Mutating an antibody Fv against a Bursaphelenchus peptidase S8 pro-domain protein

The target was a peptidase S8 pro-domain domain-containing protein from Bursaphelenchus.

Target sequence: MADQVTLKLKEADDNKAKEVAELYGFEVKGESFMESHYFLHYSNPSLTVEQKQTQLEQLNSDPFVHWAKSTSPKSV

Starting Fv, with heavy (HC) and light (LC) chains each numbered sequentially: VH: EVQLVESGGGLVQPGGSLRLSCAASGFTISGYFMTWVRQAPGKGLEWIGYINVLIDSTYYASWAKSRSTISRDTSKNTVYLQMGSLRAEDMAVYYCARISLSTKFSFDAWGQGTTVTVSS VL: AIRMTQSPSSFSASTGDRVTITCQASESTDYGVSWYQQKPGKAPKLLIYYNDNLESGVPSRFSGSGSGTDFTLTISSLQPEDFATYYCAQIDLTTRIASVFGGGTKVEIK

Predicted complex (target, then binder):
């Protein structure tokens, strides 16, 4: 399972991005790479694929999140 | 059938501790936030804290943070509340509740509560 | 921190009345407001989630409305079994202080 997730918030807010990521077990990496867009990593990379999928579903359900999806470094 | 069963209530002395359990059935707690809420006699509902069960992260009301611990044992499908330094105002019914994504982070299942009485 | 101001604190009504209970949040969030019914000696029960969605198994006489900071629970025709205390709550998981109940509204049937 790739450890990277791309997050888009409904509005640009770097502090909110960190708060939301932490709430669901993610860590914001670097600065926003585009307005309202952030790279996240799983804080615990040792979780199972099913557990990581559950984390991503939780993140996508947050009211401040427009979308979040798993990304591969090779596809960048 | 979704069920939550609290246990561990009873009579405690001032300065003592409570240690409560919430056993869940009909669902796996790892997919949810689980929460503790209390209600003193004749009073309203007061949130204590919640746990993101999957990642074992806990969050507490500011008044509860210094003397409360919420934990979980996923193998027993159970969450726990421990609270120390008890006083008369801690006398309450303690409820366990589930926070579900399908109800947009609402308390969609509740236990029947367990009563903690603090002696004078 | 969010405060939920709920009104009225109590009142008496007759079977068949239209009942309106209001809840005002000190701040707006995107998490929404939920409404709960609690009968004496029982656990709370979810009625309405995310402002206006009726929970499964809840009678259609219950409805929710509102946005921003002002929210309303309505019972269109009060039944004897609706004697209870009603609570609003707003959950904002990101502030870590954020599961806030209103003070409750006790509805008595005359």
């Amino acid at each position: 399972m790739a450890d990277q997730v791309t997050l888009k918030l409904k509005e640009a807010d770097d502090n909110k991005a960190k708060e939301v990521a932490e709430l669901y077990g993610f860590e914001v990496k670097g600065e926003s790479f585009m307005e309202s867009h952030y790279f996240l990593h799983y804080s615990n990379p040792s979780l199972t694929v099913e557990q990581k999928q559950t984390q991503l579903e939780q993140l996508n359900s947050d009211p401040f999140v427009h979308w979040a999806k798993s990304t591969s470094p090779k596809s960048v | 059938e979704v069920q939550l069963v609290e246990s561990g209530g009873g009579l405690v002395q001032p300065g003592g501790s409570l240690r409560l359990s919430c056993a869940a059935s009909g669902f796996t707690i790892s997919g949810y936030f689980m929460t503790w809420v209390r209600q003193a006699p004749g009073k309203g509902l007061e949130w204590i804290g919640y746990i993101n069960v999957l990642i074992d992260s806990t969050y507490y009301a500011s008044w509860a943070k210094s003397r409360s611990t919420i934990s979980r044992d996923t193998s027993k499908n159970t969450v726990y509340l421990q609270m120390g330094s008890l006083r008369a105002e801690d006398m309450a019914v303690y409820y366990c509740a589930r926070i579900s994504l399908s109800t947009k982070f609402s308390f969609d299942a509740w236990g029947q509560g367990t009563t903690v009485t603090v002696s004078s | 921190a969010i405060r939920m101001t709920q009104s009225p604190s109590s009142f008496s009504a007759s079977t068949g009345d239209r009942v309106t209970i209001t809840c005002q949040a000190s701040e707006s969030t995107d998490y929404g407001v939920s409404w709960y019914q609690q009968k004496p000696g029982k656990a709370p029960k979810l009625l309405i989630y995310y402002n206006d969605n009726l929970e499964s198994g809840v009678p259609s006489r219950f409805s929710g409305s509102g946005s921003g900071t002002d929210f309303t629970l309505t019972i269109s025709s009060l039944q004897p079994e609706d004697f209870a205390t009603y609570y609003c709550a707003q959950i904002d998981l990101t502030t870590r202080i954020a599961s806030v109940f209103g003070g409750g509204t006790k509805v008595e049937i005359k």

All structures and effects on binding described here came from computational prediction, not laboratory measurement.

The first candidate was LC D30S/T95R. LC Asp30 lay against target Phe64, while LC Thr95 had no consistent contact. Computed binding went up, making this the baseline. LC Ser30 kept the contact and LC Arg95 gained none, so contacts did not explain the improvement. A less negative binder may have suited this acidic surface.

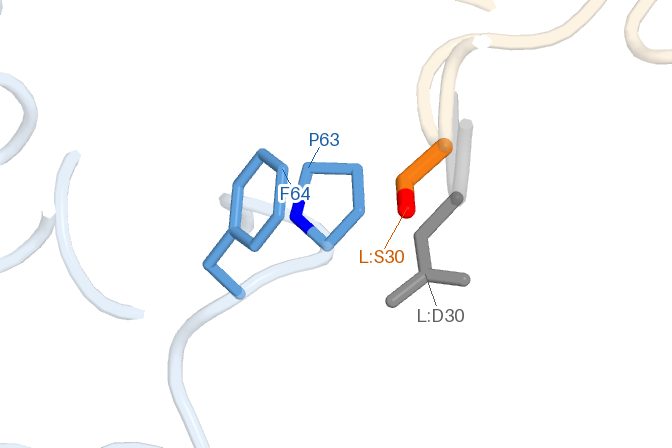
LC D30S beside target Pro63 and Phe64, with the old side chain gray, the new one orange and target residues blue. In every panel, a dashed line is a polar contact in that particular model; the discussion ignores those that don't recur across predictions.

HC F33W/L54Y changed a phenylalanine near target Tyr24 and a leucine near target Gln51 and Gln55. It scored far below the baseline, and no reliable complex emerged. The larger rings may not have fitted.

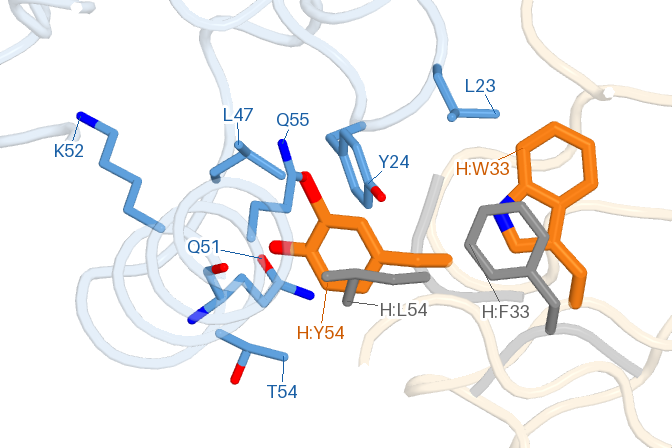
HC F33W/L54Y with target Leu23, Tyr24, Gln51 and Gln55.

HC N52P with LC Y31R replaced an asparagine hydrogen bonded to the target Leu23 backbone and a tyrosine bonded to target Asp62. The pair was predicted to be very damaging, leaving the binding mode uncertain. Proline cannot donate that backbone bond, though either mutation could have been responsible.

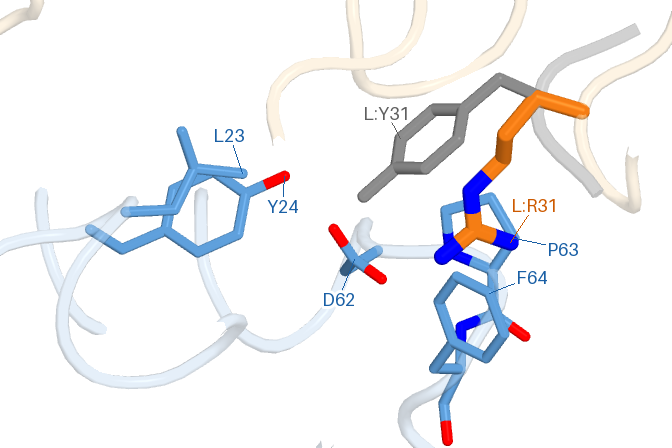
LC Y31R laid onto the earlier pose, near target Asp62, Pro63 and Phe64.

HC N52Y/I55Q with LC L93R altered the same asparagine, an isoleucine by target Gly25 and a leucine that initially touched target Leu23. Computed binding went down sharply, and the Fv could not be placed reliably. Crowding and lost hydrophobic contact were both plausible causes.

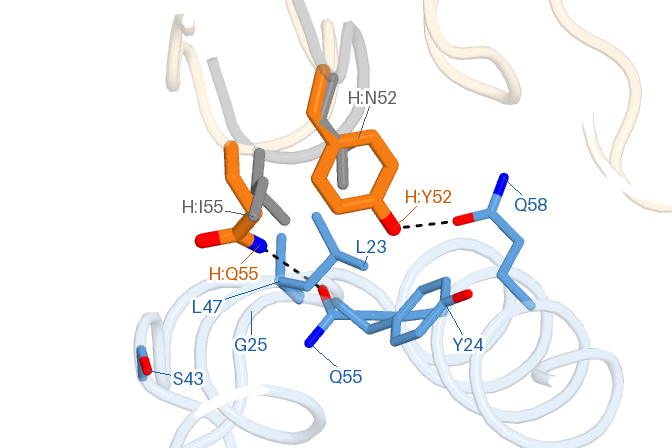
HC N52Y/I55Q with target Leu23, Tyr24, Gly25 and Gln55.

LC Y31W/T94W replaced the hydrogen bond partners of target Asp62 and Lys16, respectively. This candidate was expected to be a stronger binder and became the baseline. LC Trp31 rested on target Pro63, while LC Trp94 bonded to target Asp62 and covered Pro63 and Phe64. Burying more of that largely nonpolar loop probably helped.

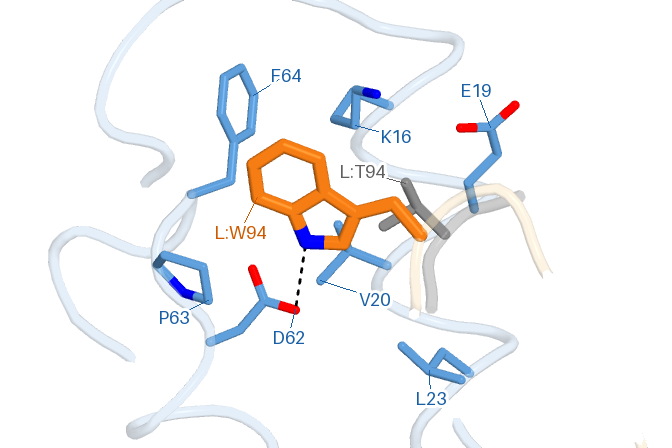
LC T94W with target Lys16, Asp62, Pro63 and Phe64.

HC L101H/S106G with LC W94T changed a leucine against target Glu57 and Gln58, a serine without steady contacts, and the new tryptophan bonded to target Asp62. The combination was predicted to be advantageous and was carried forward. HC His101 kept the same neighbors, HC Gly106 had none, and LC Thr94 only grazed the target. LC Trp31 now reached target Phe64, as did LC Ser30, suggesting that one tryptophan could cover the loop. No single mutation could be credited.

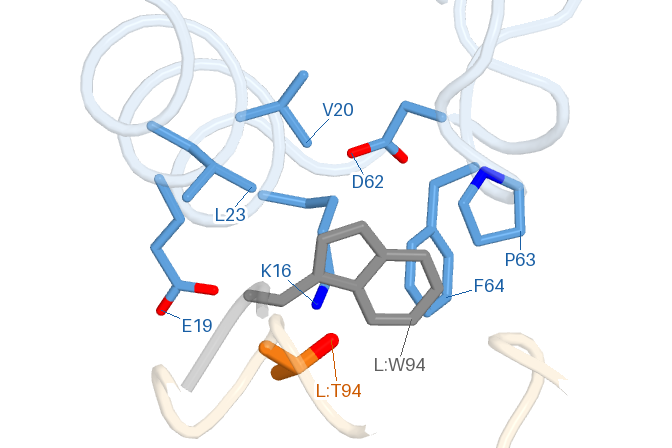
LC W94T with target Lys16, Glu19, Asp62 and Phe64.

HC F105W with LC S30L/W31K changed a phenylalanine against target Tyr24 and Ser61, plus both residues covering target Pro63 and Phe64. It scored far below the baseline. HC Trp105 hydrogen bonded to target Tyr24 and LC Leu30 met Phe64, but LC Lys31 hardly reached the target. Losing the broad indole face at LC 31 was a likely cost.

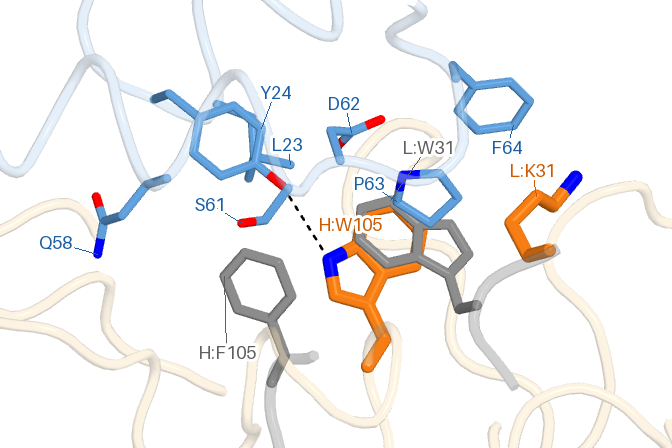
HC F105W and LC W31K with target Tyr24, Pro63 and Phe64.

HC S30K/H101Y with LC Y50W replaced a serine with no steady partner, the histidine on target Glu57 and Gln58, and a tyrosine brushing target Pro63. A much weaker binder was expected. Yet HC Tyr101 gained a hydrogen bond to target Glu57, LC Trp50 settled against Pro63 and HC Lys30 grazed Gln51, so the contacts left the drop unexplained.

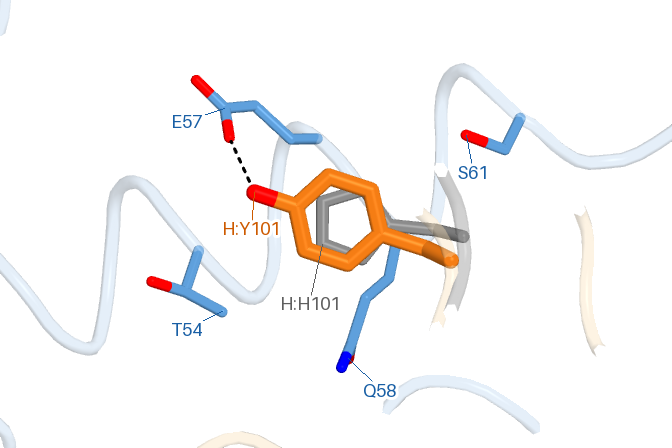
HC H101Y with target Glu57 and Gln58.

HC H101L with LC S30D/W31Y restored starting residues at positions facing target Glu57, Gln58, Pro63 and Phe64. Computed binding went down steeply. LC Tyr31 regained its bond to target Asp62 but lacked the tryptophan's contact with Leu23, while HC Leu101 held only target Gln58. Reduced coverage and the returning negative charge may both have mattered.

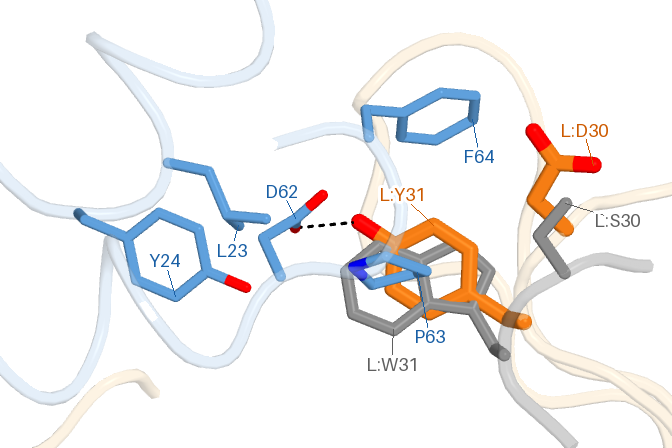
LC S30D/W31Y with target Leu23, Asp62, Pro63 and Phe64.

LC W31Y/R96Y exchanged that same tryptophan and an arginine that formed a salt bridge with target Glu22 and bonded to the Glu19 backbone. This was predicted to be highly damaging. LC Tyr31 again bonded to target Asp62, but LC Tyr96 found no stable partner. A neutral ring presumably could not replace the charge pair.

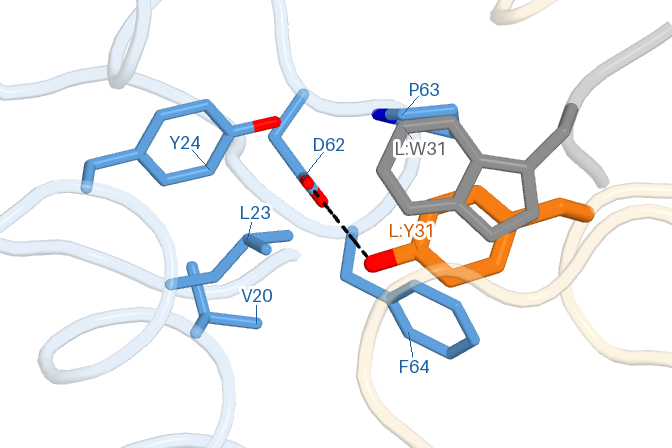
LC W31Y with target Leu23, Asp62, Pro63 and Phe64.

HC N52V/Y59Q with LC R96W changed the asparagine on the target Leu23 backbone, a tyrosine skimming target Glu22, and the salt-bridging arginine. The candidate scored far below the baseline and gave no dependable structure. Removing two polar anchors together was the likely problem.

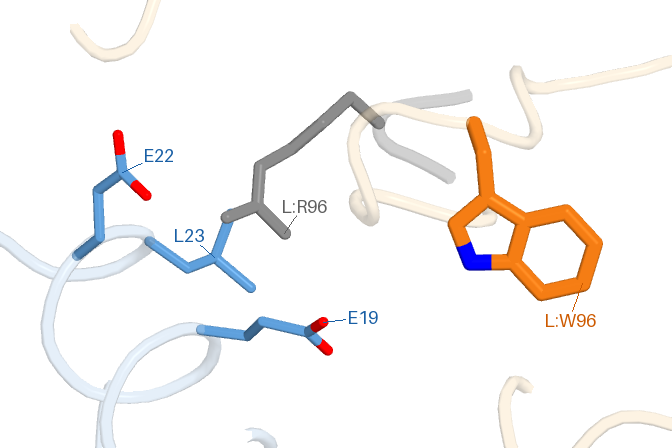
LC R96W laid onto the earlier pose, near target Glu19, Glu22 and Leu23.

HC S30R/F33Y/L54V altered an unengaged serine, the phenylalanine on target Tyr24 and the leucine against target Leu47, Gln51 and Gln55. Computed binding went down a long way, with no convincing docked arrangement. The site around HC 33 may have had little room even for a hydroxyl, though that mutation was not isolated.

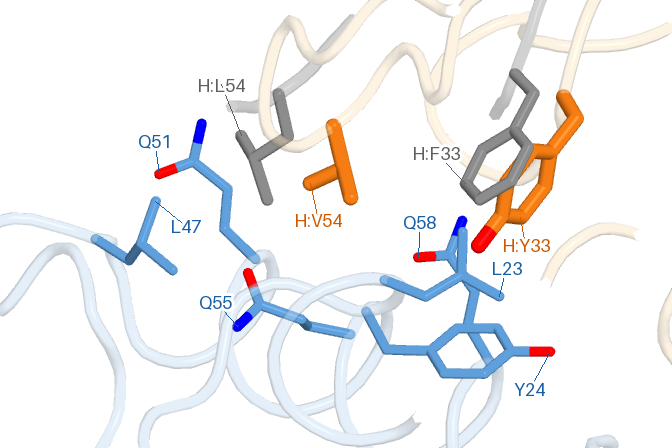
HC F33Y/L54V with target Tyr24, Leu47, Gln51 and Gln55.

HC G31I with LC T94E replaced a glycine whose backbone bonded to target Gln58 and a threonine lightly touching target Lys16, Glu19 and Phe64. It was expected to be a far weaker binder. The backbone bond survived, and LC Glu94 formed a salt bridge with target Lys16 but also sat near Asp62. Repulsion there, or HC Leu54 losing target Leu47 and Gln51, may have outweighed the gain.

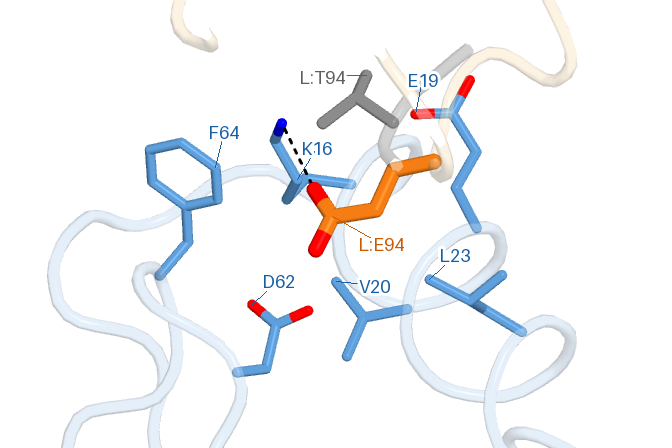
LC T94E with target Lys16, Val20, Asp62 and Phe64.

HC N52S/Y59S shortened the asparagine bonded to target Leu23 and the tyrosine at the edge of target Glu22. The mutations were predicted to be severely damaging, and the Fv's placement became uncertain. Since the tyrosine made so little contact, the likelier cause was serine being too short to reach the target backbone.

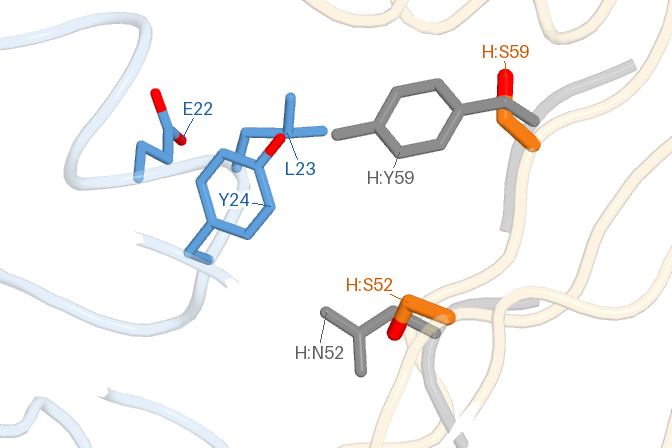
HC N52S/Y59S with target Glu22, Leu23 and Tyr24.

HC L54V/H101Q/F105R changed residues resting on target Leu47, Glu57 and Tyr24, respectively. It scored below the baseline. HC Val54 no longer reached target Leu47, HC Gln101 made a backbone hydrogen bond with target Ser61, and HC Arg105 bonded to target Tyr24 and Ser61. The new polar bonds apparently did not repay the lost packing.

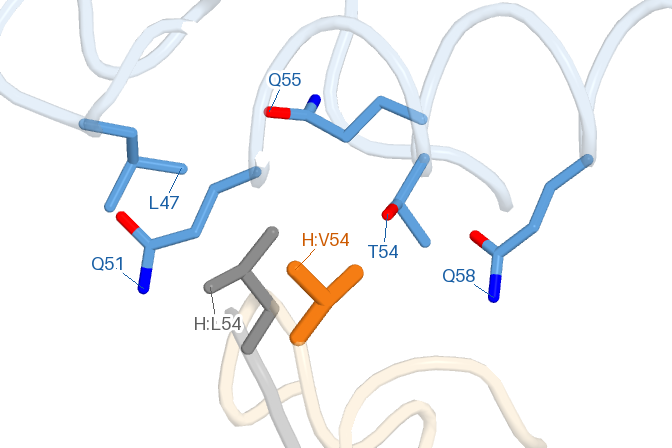
HC L54V with target Leu47, Gln51, Thr54 and Gln55.

HC Y32G/I55Y/H101Y replaced a tyrosine grazing target Gln58, the isoleucine on target Gly25 and the histidine on target Glu57 and Gln58. Computed binding went down. HC Tyr55 added contacts with target Asn44 and Gln55, and HC Tyr101 added a backbone bond with target Ser61, but HC Leu54 lost target Gln51. The glycine may have loosened its loop, as the contacts alone offered little explanation.

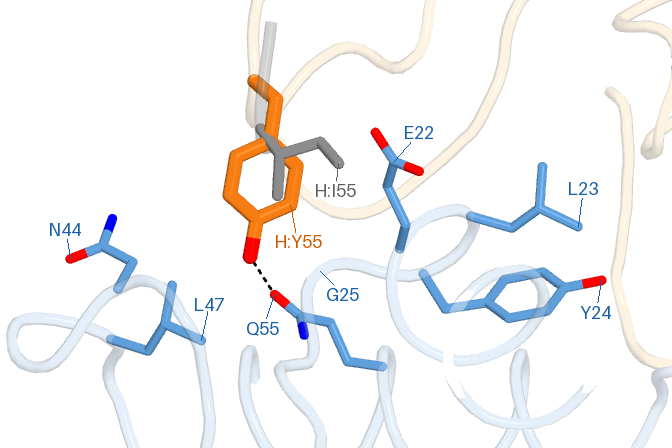
HC I55Y with target Gly25, Asn44 and Gln55.

HC G31R/N52G/L54P changed the hydrogen bond partners of target Gln58 and Leu23, along with the leucine on target Leu47. A much weaker binder was expected, and no trustworthy complex was obtained. Glycine removed the bonding side chain, and proline may have distorted the same loop.

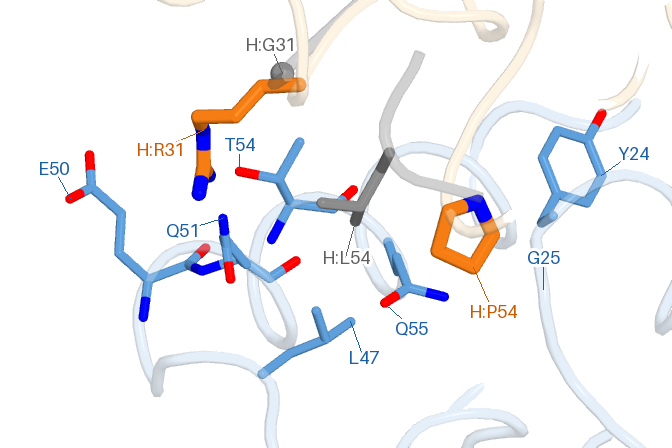
HC G31R/L54P laid onto the earlier pose, near target Leu47, Gln51 and Gln55.

The best design overall was the baseline set by the sixth candidate, carrying HC L101H/S106G and LC D30S/Y31W/T95R. It scored far above the starting Fv and had a confidently predicted interface.

Final sequence: VH: EVQLVESGGGLVQPGGSLRLSCAASGFTISGYFMTWVRQAPGKGLEWIGYINVLIDSTYYASWAKSRSTISRDTSKNTVYLQMGSLRAEDMAVYYCARISHSTKFGFDAWGQGTTVTVSS VL: AIRMTQSPSSFSASTGDRVTITCQASESTSWGVSWYQQKPGKAPKLLIYYNDNLESGVPSRFSGSGSGTDFTLTISSLQPEDFATYYCAQIDLTRRIASVFGGGTKVEIK

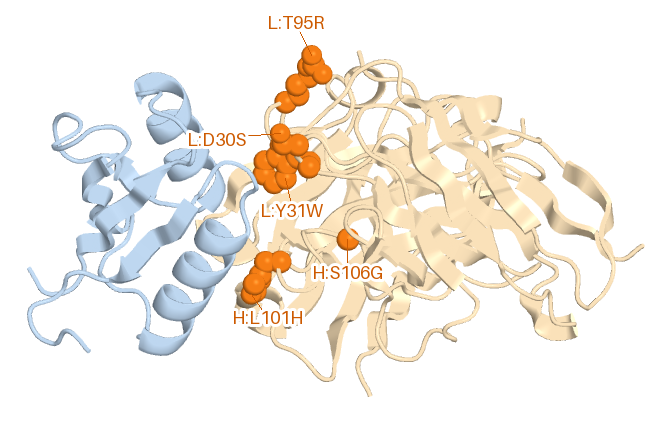
The final complex, with the target pale blue, the binder pale orange and side chains that differ from the start as orange spheres.

On the light chain, the predictions favored tryptophan at LC 31, spanning target Leu23 and the Asp62 to Phe64 loop, with a small neutral serine beside it at LC 30. They also favored arginine at LC 96 to pair with target Glu22. On the heavy chain, they favored asparagine at HC 52 for the target Leu23 backbone, since every candidate replacing it lost a reliable binding mode. Around it, the preferred residues were phenylalanines at HC 33 and HC 105 against target Tyr24, leucine at HC 54 reaching target Leu47, isoleucine at HC 55 over target Gly25, and HC Gly31 and HC His101 by target Gln58.

The predictions disfavored an acidic side chain near target Asp62 and trading hydrophobic packing for polar groups, and extra hydrogen bonds often accompanied lower computed binding. Because every candidate combined mutations, these preferences for individual positions remained inferences.